Client: The target is a NUDIX hydrolase from Halobacillus: MKKWQVHEKETYIDTPFVKVSRESCVLPNGATINDYIVNQYPDWVNAVVINKDYEMVLVHQYRHGAREFFSEIPAGKREQGETDIEGVIREVREETGYTSPYPPVLLGEYFVNPAVQTNRVKTYLMLEAEQTMQQKLDKTEDIHIEHVPFHEFFRKCQRGQLQTQLLSMNGYLLARSYLDDIGYFENGEIEI

The starting nanobody is: QVQLVESGGGLVQAGGSLRLSCAASGSLRGILFMGWYRQAPGKERELVAAIYLGVRSTYYADSVKGRFTISRDNAKNTVYLQMNSLKPEDTAVYYCAAIVPRRGLDYWGQGTQVTVSS

A model of the two together, with the target as the first chain:
């Protein structure tokens, strides 16, 4: 099994948001593909944000690609000169006003959709979050903050009570697996 | 409950090295991370380095990246902070901590003094 050879590349779209190219490829068996579309995105960060009441902090917004409304974990890209941790803290603060007294936990890093996109996402967990600032949205953003009990997120999505997307569900499942593995919820000696 | 015992502090010249140890006893279930905080005179306590339980993730404050290394020996239930290329501004009392956010319980060691002379 070998990588393909790219013998021609044409850029169709080049904006601050995405670079879209068509590539002509020769496969190891000599077959050709003349119209493979590749979307270049910067790497992304997102965070499962859990407040002191054990609720997920979600952002609710319209997503024009699907023409529907979604409840998602906060996400964005790091800016020039930022580390990924700095970027995720800033995105959560800007989108929700939430901050955590603890450093984010890196839960995982995955390719987003390697068939058509170049980028990865790093998914973090932020615990004991509090809203310490106002949202800092640009004029094209219309983001409503939502709260859902952490243990109810999955079921609400399955029942159609929340509409979410793959990266947010991945974040939830990663956080649940991690918190279960360390026994975060097992000891109820201190309840409230 | 968790008990933490620190050791390894002391006086060292700038450019030198020290290794702090934190022996933990008790159950570590529910702990988000174990790590090292430091507090210099007249300053607030700051997180220096952390090792997250359950994942292979660590955290370092910008002021110590590349110089300090946190590690864990699971067999001895001990967390280490290797401090290299020490600077006078690293002078502080260093505290081992086990952070348990869900229960509102943070466990702290007694603190160990690190003094870096110029």
């Amino acid at each position: 099994m070998k990588k393909w050879q790219v013998h021609e590349k044409e850029t169709y779209i080049d904006t601050p948001f995405v670079k879209v190219s068509r590539e002509s490829c020769v496969l190891p068996n000599g077959a050709t593909i003349n119209d493979y579309i590749v979307n270049q995105y910067p790497d992304w960060v997102n965070a499962v944000v859990i407040n002191k009441d054990y609720e997920m902090v979600l952002v609710h917004q319209y997503r024009h690609g699907a023409r529907e409304f979604f409840s998602e974990i906060p996400a964005g890209k790091r800016e020039q000169g930022e580390t990924d941790i700095e970027g995720v803290i800033r995105e959560v603060r800007e989108e929700t006003g939430y901050t955590s007294p603890y450093p984010p936990v890196l839960l995982g890093e995955y390719f987003v959709n390697p068939a058509v996109q170049t980028n990865r996402v790093k998914t973090y967990l932020m615990l004991e979050a509090e809203q310490t600032m106002q949202q800092k949205l640009d004029k094209t953003e219309d983001i409503h903050i939502e709260h859902v009990p952490f243990h109810e997120f999955f079921r609400k999505c399955q029942r159609g009570q929340l509409q979410t997307q793959l990266l947010s569900m991945n974040g939830y499942l990663l956080a649940r697996s991690y918190l279960d593995d360390i026994g975060y919820f097992e000891n109820g000696e201190i309840e409230i | 409950q968790v008990q933490l015992v620190e050791s390894g502090g002391g006086l060292v010249q700038a450019g030198g090295s020290l290794r702090l140890s934190c022996a933990a006893s008790g159950s570590l279930r529910g702990i988000l991370f174990m790590g090292w905080y430091r507090q210099a005179p007249g300053k607030e306590r700051e997180l220096v380095a952390a090792i997250y339980l359950g994942v292979r993730s660590t955290y370092y404050a910008d002021s110590v990246k590349g110089r300090f290394t946190i590690s864990r020996d699971n067999a001895k239930n001990t967390v280490y902070l290797q401090m290299n290329s020490l600077k006078p501004e690293d002078t502080a009392v260093y505290y081992c901590a086990a952070i348990v956010p869900r229960r509102g319980l943070d466990y702290w060691g007694q603190g160990t003094q690190v003094t870096v002379s110029s």

Consultant: All structures and binding outcomes here are computed predictions, not measurements.

Client: Numbering each chain sequentially, the first mutant changes binder tyrosine 52 to tryptophan and arginine 103 to valine. Tyr52, in CDR2, touches target Val105 and hydrogen-bonds to the backbone of target Pro103; Arg103, in CDR3, grazes target Asn187. How does the pair alter recognition?

Consultant: Predicted recognition worsens, so the starting design remains our reference. Trp52 lies against target Pro103, Pro104 and Val105 without the hydrogen bond, while Val103 stays peripheral. The larger ring may fit poorly, but either replacement could be responsible.

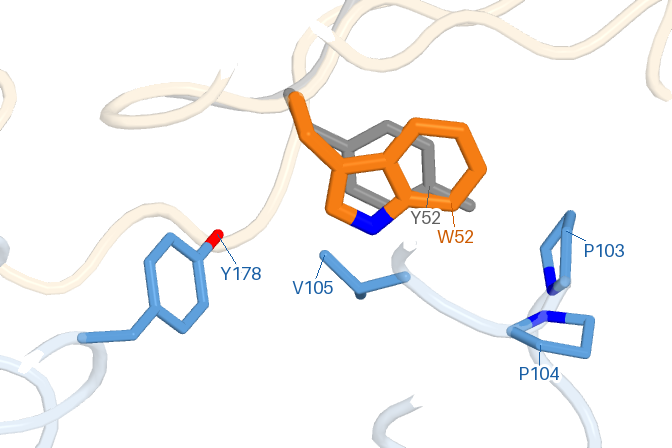
Tyrosine 52 to tryptophan, with the old side chain gray, the new one orange, and target Pro103, Pro104, Val105 and Tyr178 blue. Each close-up shows one of several predicted models, with close polar atoms joined by dashes; the description keeps to bonds found in a majority of the models.

Client: Is tyrosine 52 to isoleucine, alone at that same site, expected to keep, gain or lose binding?

Consultant: It is likely to keep it, and the reference stands. Ile52 retains only the contact with target Val105, which suggests the tyrosine's hydrogen bond is dispensable.

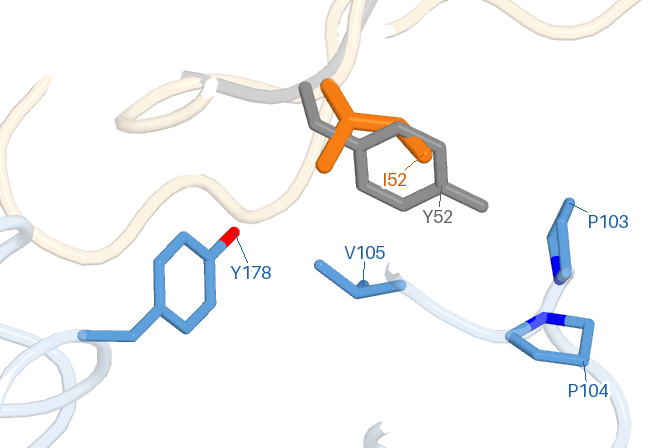
Tyrosine 52 to isoleucine, beside target Pro103, Pro104 and Val105.

Client: In CDR3, binder Pro101 rests against target Tyr102 and Glu128. Would proline 101 to leucine loosen the grip?

Consultant: No, the modelled grip stays about the same, and the reference keeps proline. Leu101 touches target Leu127 instead. Elsewhere, binder Tyr52 gains contact with target Pro103, and binder Leu32 loses target Tyr102. These exchanges may cancel out.

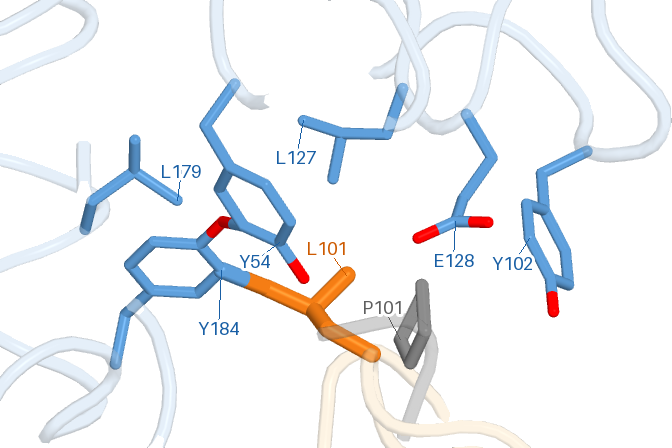
Proline 101 to leucine, with target Tyr102, Leu127 and Glu128.

Client: Binder Leu32, in CDR1, nestles among target Tyr102, Leu127 and Tyr178, while Tyr59, in CDR2, meets target Pro103. Does changing leucine 32 to alanine and tyrosine 59 to leucine reduce binding?

Consultant: Yes, predicted binding falls sharply, and neither is kept. No reliable bound structure emerges, so the new contacts are unknown. Alanine may leave a hydrophobic patch underfilled, though losing the ring at 59 could also matter.

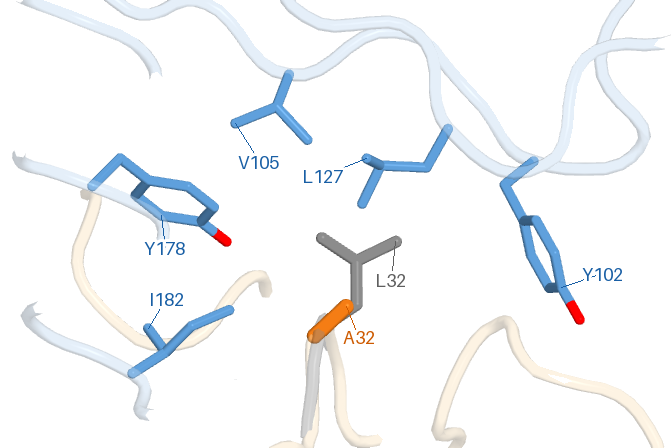
Leucine 32 to alanine, among target Tyr102, Leu127 and Tyr178.

Client: Binder Arg102, in CDR3, contacts target Tyr54, Tyr184 and Phe185, and its backbone hydrogen-bonds to that Tyr54. Verdict on arginine 102 to phenylalanine?

Consultant: Neutral in the prediction, so arginine stays. Phe102 touches target Ile50, Lys52, Tyr54, Leu127, Glu128 and Tyr184, and its backbone bonds to Glu128. Binder Arg29, however, loses its hydrogen bond to target Asp181. Broader contact apparently need not bring a net gain.

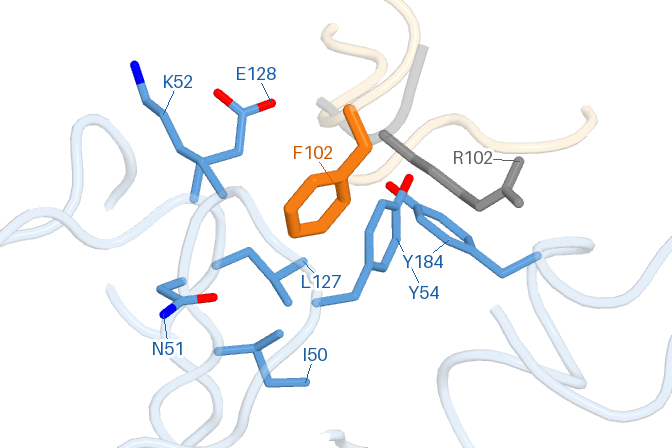
Arginine 102 to phenylalanine, with target Ile50, Lys52, Tyr54, Glu128 and Tyr184.

Client: The next mutant combines isoleucine 31 to histidine, proline 101 to glutamate and arginine 102 to glycine. Binder Ile31, in CDR1, only brushes target Ile182; the other two make the CDR3 contacts already described. How does recognition change?

Consultant: It is predicted to worsen, leaving the reference unchanged. His31 remains marginal, and binder Arg29 picks up target Gly183. Glu101 touches target Tyr102, Glu128 and Tyr184, placing two negative charges close together. Gly102 makes a backbone bond to target Glu128 but loses arginine's packing. Repulsion and lost packing are both plausible causes.

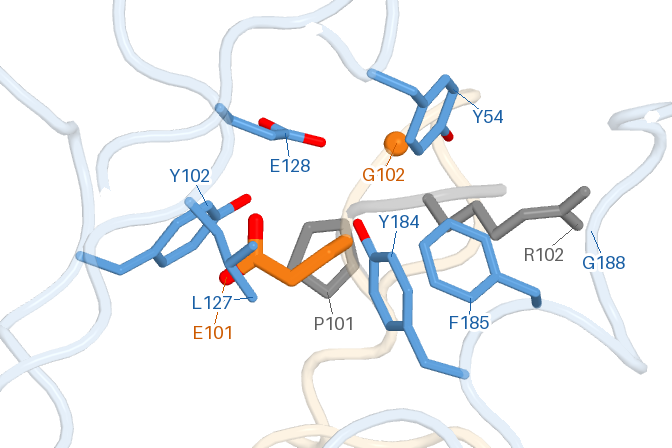
Arginine 102 to glycine and proline 101 to glutamate, near target Tyr54, Tyr102, Glu128 and Tyr184.

Client: Binder Val55, in CDR2, leans on target Tyr178. Should I expect valine 55 to alanine to keep, gain or lose binding?

Consultant: Expect it to keep binding; the reference stays as it is. Ala55 still reaches target Tyr178, so a methyl group seems sufficient for that contact.

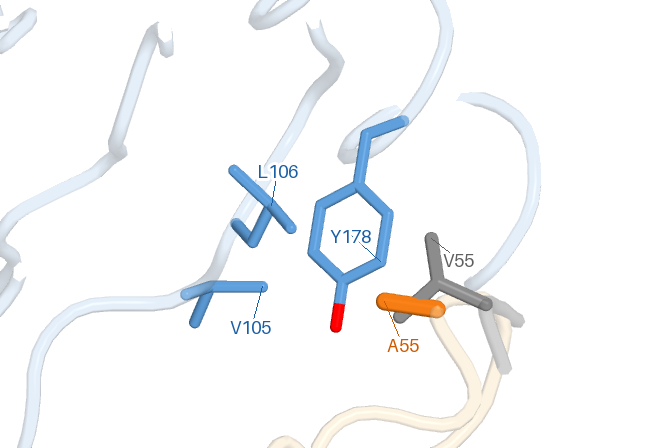
Valine 55 to alanine, beside target Val105, Leu106 and Tyr178.

Client: The backbone of binder Leu53, in CDR2, hydrogen-bonds to target Tyr178. Would the grip loosen with leucine 53 to tyrosine, plus tyrosine 59 to leucine by target Pro103 and arginine 103 to tyrosine near target Asn187?

Consultant: Yes, the predicted grip loosens greatly, and all three are dropped. The binder cannot be placed with confidence, so contacts offer no explanation. Both mutants carrying Leu59 fare badly, which casts suspicion on it without isolating it.

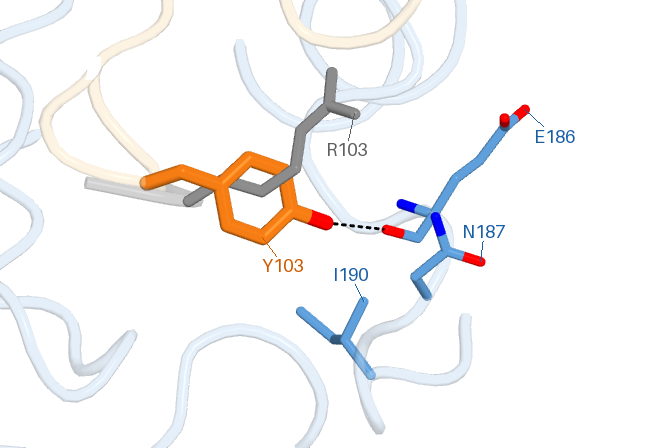
Arginine 103 to tyrosine, near target Glu186, Asn187 and Ile190.

Client: Binder Gly30, in CDR1, shares a backbone hydrogen bond with target Ile182. Gly54, in CDR2, skims target Tyr178 and Ile182, and Ile99, in CDR3, touches target Tyr102. Does combining glycine 30 to serine, glycine 54 to proline and isoleucine 99 to threonine reduce binding?

Consultant: Yes, computed binding drops steeply, so none carries forward. There is no trustworthy arrangement to inspect. Glycine permits backbone shapes that other residues resist, and threonine is more polar than isoleucine, so distorted loops or weaker packing might contribute.

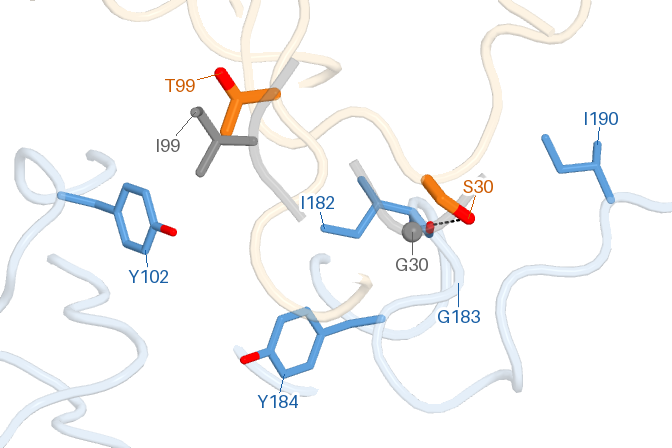
Glycine 30 to serine and isoleucine 99 to threonine, with target Tyr102 and Ile182.

Client: Back to binder Tyr52, which bonds to target Pro103 and touches Val105. Verdict on tyrosine 52 to phenylalanine?

Consultant: Beneficial, by prediction, and this mutant becomes the reference. Phe52 gives up the hydrogen bond and sits against target Pro103 and Val105, while binder Arg102 gains a hydrogen bond to target Tyr54. The proline and valine present a nonpolar surface that probably suits a plain ring of this size.

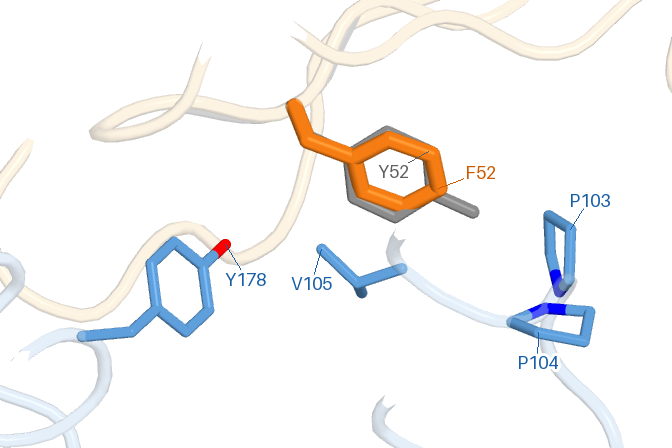
Tyrosine 52 to phenylalanine, beside target Pro103, Pro104 and Val105.

Client: In this reference, binder Leu32 touches target Tyr102, Leu127 and Tyr178, and its backbone bonds to that Tyr178. How does leucine 32 to phenylalanine alter recognition?

Consultant: Modelled recognition worsens, so the reference is unchanged. Phe32 preserves those interactions and adds target Val105, so the contacts do not explain the loss. Perhaps the ring fits awkwardly among its present neighbours.

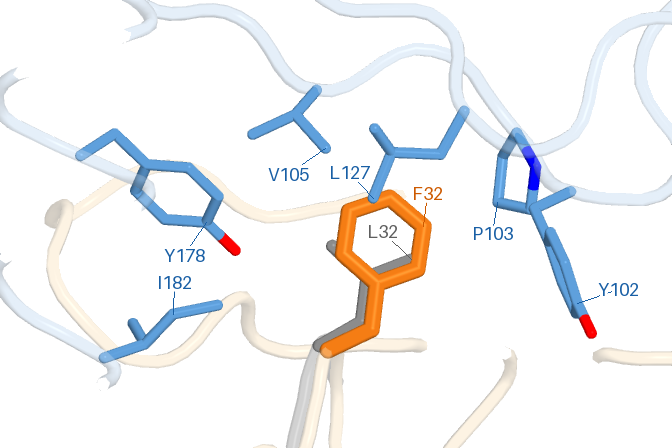
Leucine 32 to phenylalanine, among target Tyr102, Val105, Leu127 and Tyr178.

Client: Consider leucine 32 to glutamine in that same patch, with glycine 54 to tryptophan at the fringe of target Tyr178 and Ile182. Is this mutant expected to keep, gain or lose binding?

Consultant: It is likely to lose a great deal, and is set aside. Its position on the target is too uncertain to describe. A polar amide may suit the hydrophobic patch poorly, or tryptophan may not fit where glycine does.

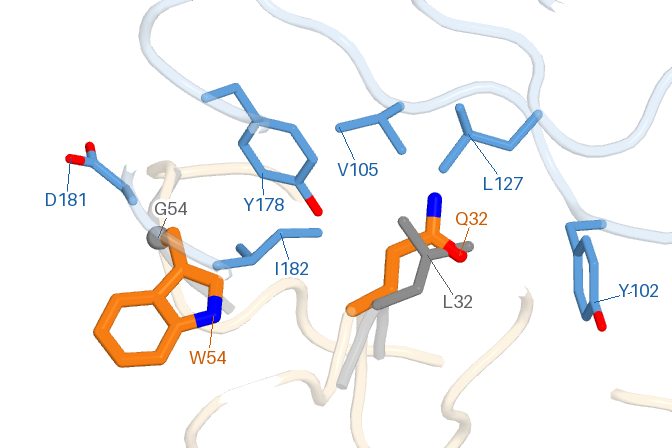
Leucine 32 to glutamine and glycine 54 to tryptophan, with target Tyr102, Leu127, Tyr178 and Ile182.

Client: Binder Phe52 covers target Pro103 and Val105. Would phenylalanine 52 to asparagine, with leucine 32 to methionine in the neighbouring patch, loosen the grip?

Consultant: Yes, the computed grip is far weaker, and neither is adopted. Asn52 touches only target Val105. Met32 contacts target Val105 and Leu127 and keeps the backbone bond, but no longer lies against target Tyr102 or Tyr178. Poorer nonpolar packing at either site could explain it.

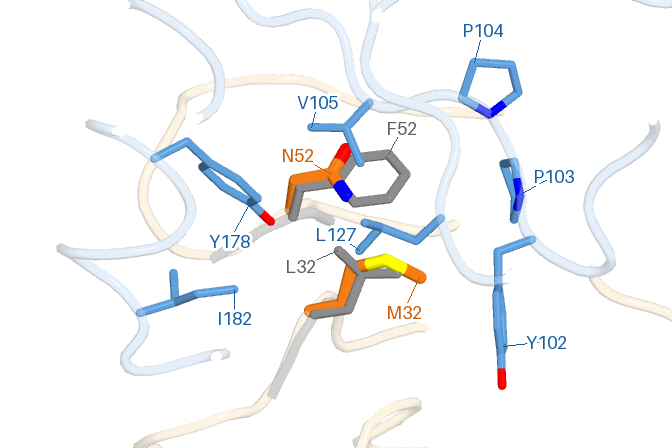
Leucine 32 to methionine and phenylalanine 52 to asparagine, with target Tyr102, Pro103, Val105, Leu127 and Tyr178.

Client: Binder Leu53 and Val55 both meet target Tyr178, through a backbone bond and packing respectively. Does changing leucine 53 to asparagine and valine 55 to isoleucine reduce binding?

Consultant: No, predicted binding increases, and both join Phe52 in the reference. Each keeps its interaction, while Asn53 adds target Ile182 and Ile55 reaches target Leu107. Binder Leu32 loses its packing and bond with target Tyr178. Wider coverage by CDR2 may outweigh that, though neither replacement can be credited alone.

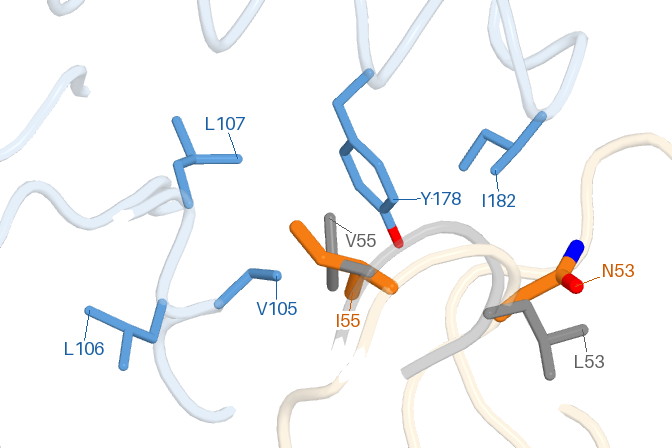
Valine 55 to isoleucine and leucine 53 to asparagine, near target Leu107, Tyr178 and Ile182.

Client: Binder Leu32 now touches target Tyr102 and Leu127, and its neighbour Phe33 touches target Tyr102 and Pro103. Ser57, in CDR2, contacts target Leu106 and bonds to its backbone. Verdict on leucine 32 to phenylalanine, phenylalanine 33 to tyrosine and serine 57 to aspartate?

Consultant: Beneficial in the prediction, making this the reference. Phe32 meets target Val105, Leu127 and Tyr178, and Tyr33 keeps the old ring's partners. Asp57 preserves serine's interactions and adds target Val105, while binder Arg102 loses a bond to the backbone of target Glu186. Since Phe32 alone is unfavorable in the earlier reference, either its new surroundings accommodate it or the other replacements offset its cost.

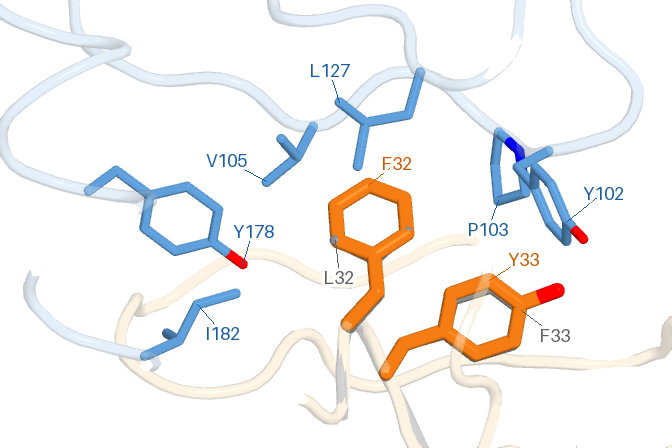
Leucine 32 to phenylalanine and phenylalanine 33 to tyrosine, among target Tyr102, Pro103, Val105, Leu127 and Tyr178.

Client: Which design comes out best overall?

Consultant: That one, carrying Phe32, Tyr33, Phe52, Asn53, Ile55 and Asp57. Its predicted binding is far better than the starting design's, and its interface is modelled with confidence: QVQLVESGGGLVQAGGSLRLSCAASGSLRGIFYMGWYRQAPGKERELVAAIFNGIRDTYYADSVKGRFTISRDNAKNTVYLQMNSLKPEDTAVYYCAAIVPRRGLDYWGQGTQVTVSS

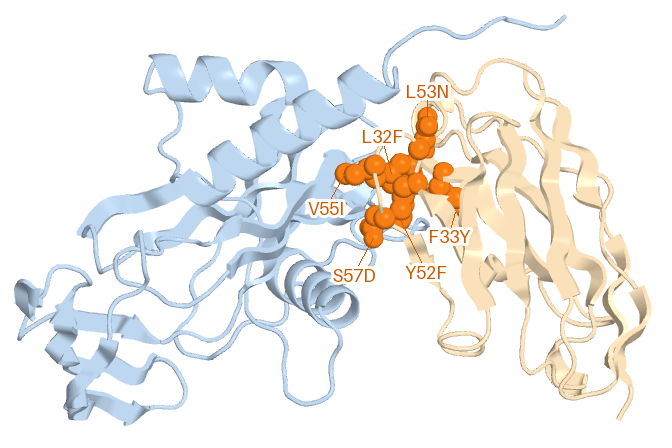
The final complex, with the target pale blue, the binder pale orange and the side chains that differ from the start as orange spheres.

Client: What does this target want from a binder?

Consultant: The predictions favor nonpolar coverage of target Tyr102, Pro103, Val105, Leu127 and Tyr178. On the binder, phenylalanine at 52 is the only individually isolated gain. Position 32 appears to want leucine or, depending on context, phenylalanine, supported by aromatic rings at 33 and 59 and aliphatic side chains at framework position 47 and at 99. Asn53 and Ile55 are favored as a pair, and Asp57 together with Phe32 and Tyr33.

Around that core, the best design keeps a salt bridge from binder Arg29 to target Glu186, and hydrogen bonds involving backbone atoms at binder positions 30, 53, 57 and 102. Positions 55, 101 and 102 tolerate some variety.

The predictions disfavor combinations that put small or polar residues at 32, tryptophan or asparagine at 52, or leucine at 59. The same goes for those that replace binder Gly30, Gly54 or Ile99, or that strip the side chain from 102 while placing an acid beside target Glu128. Those warnings come from grouped replacements, so individual blame remains uncertain.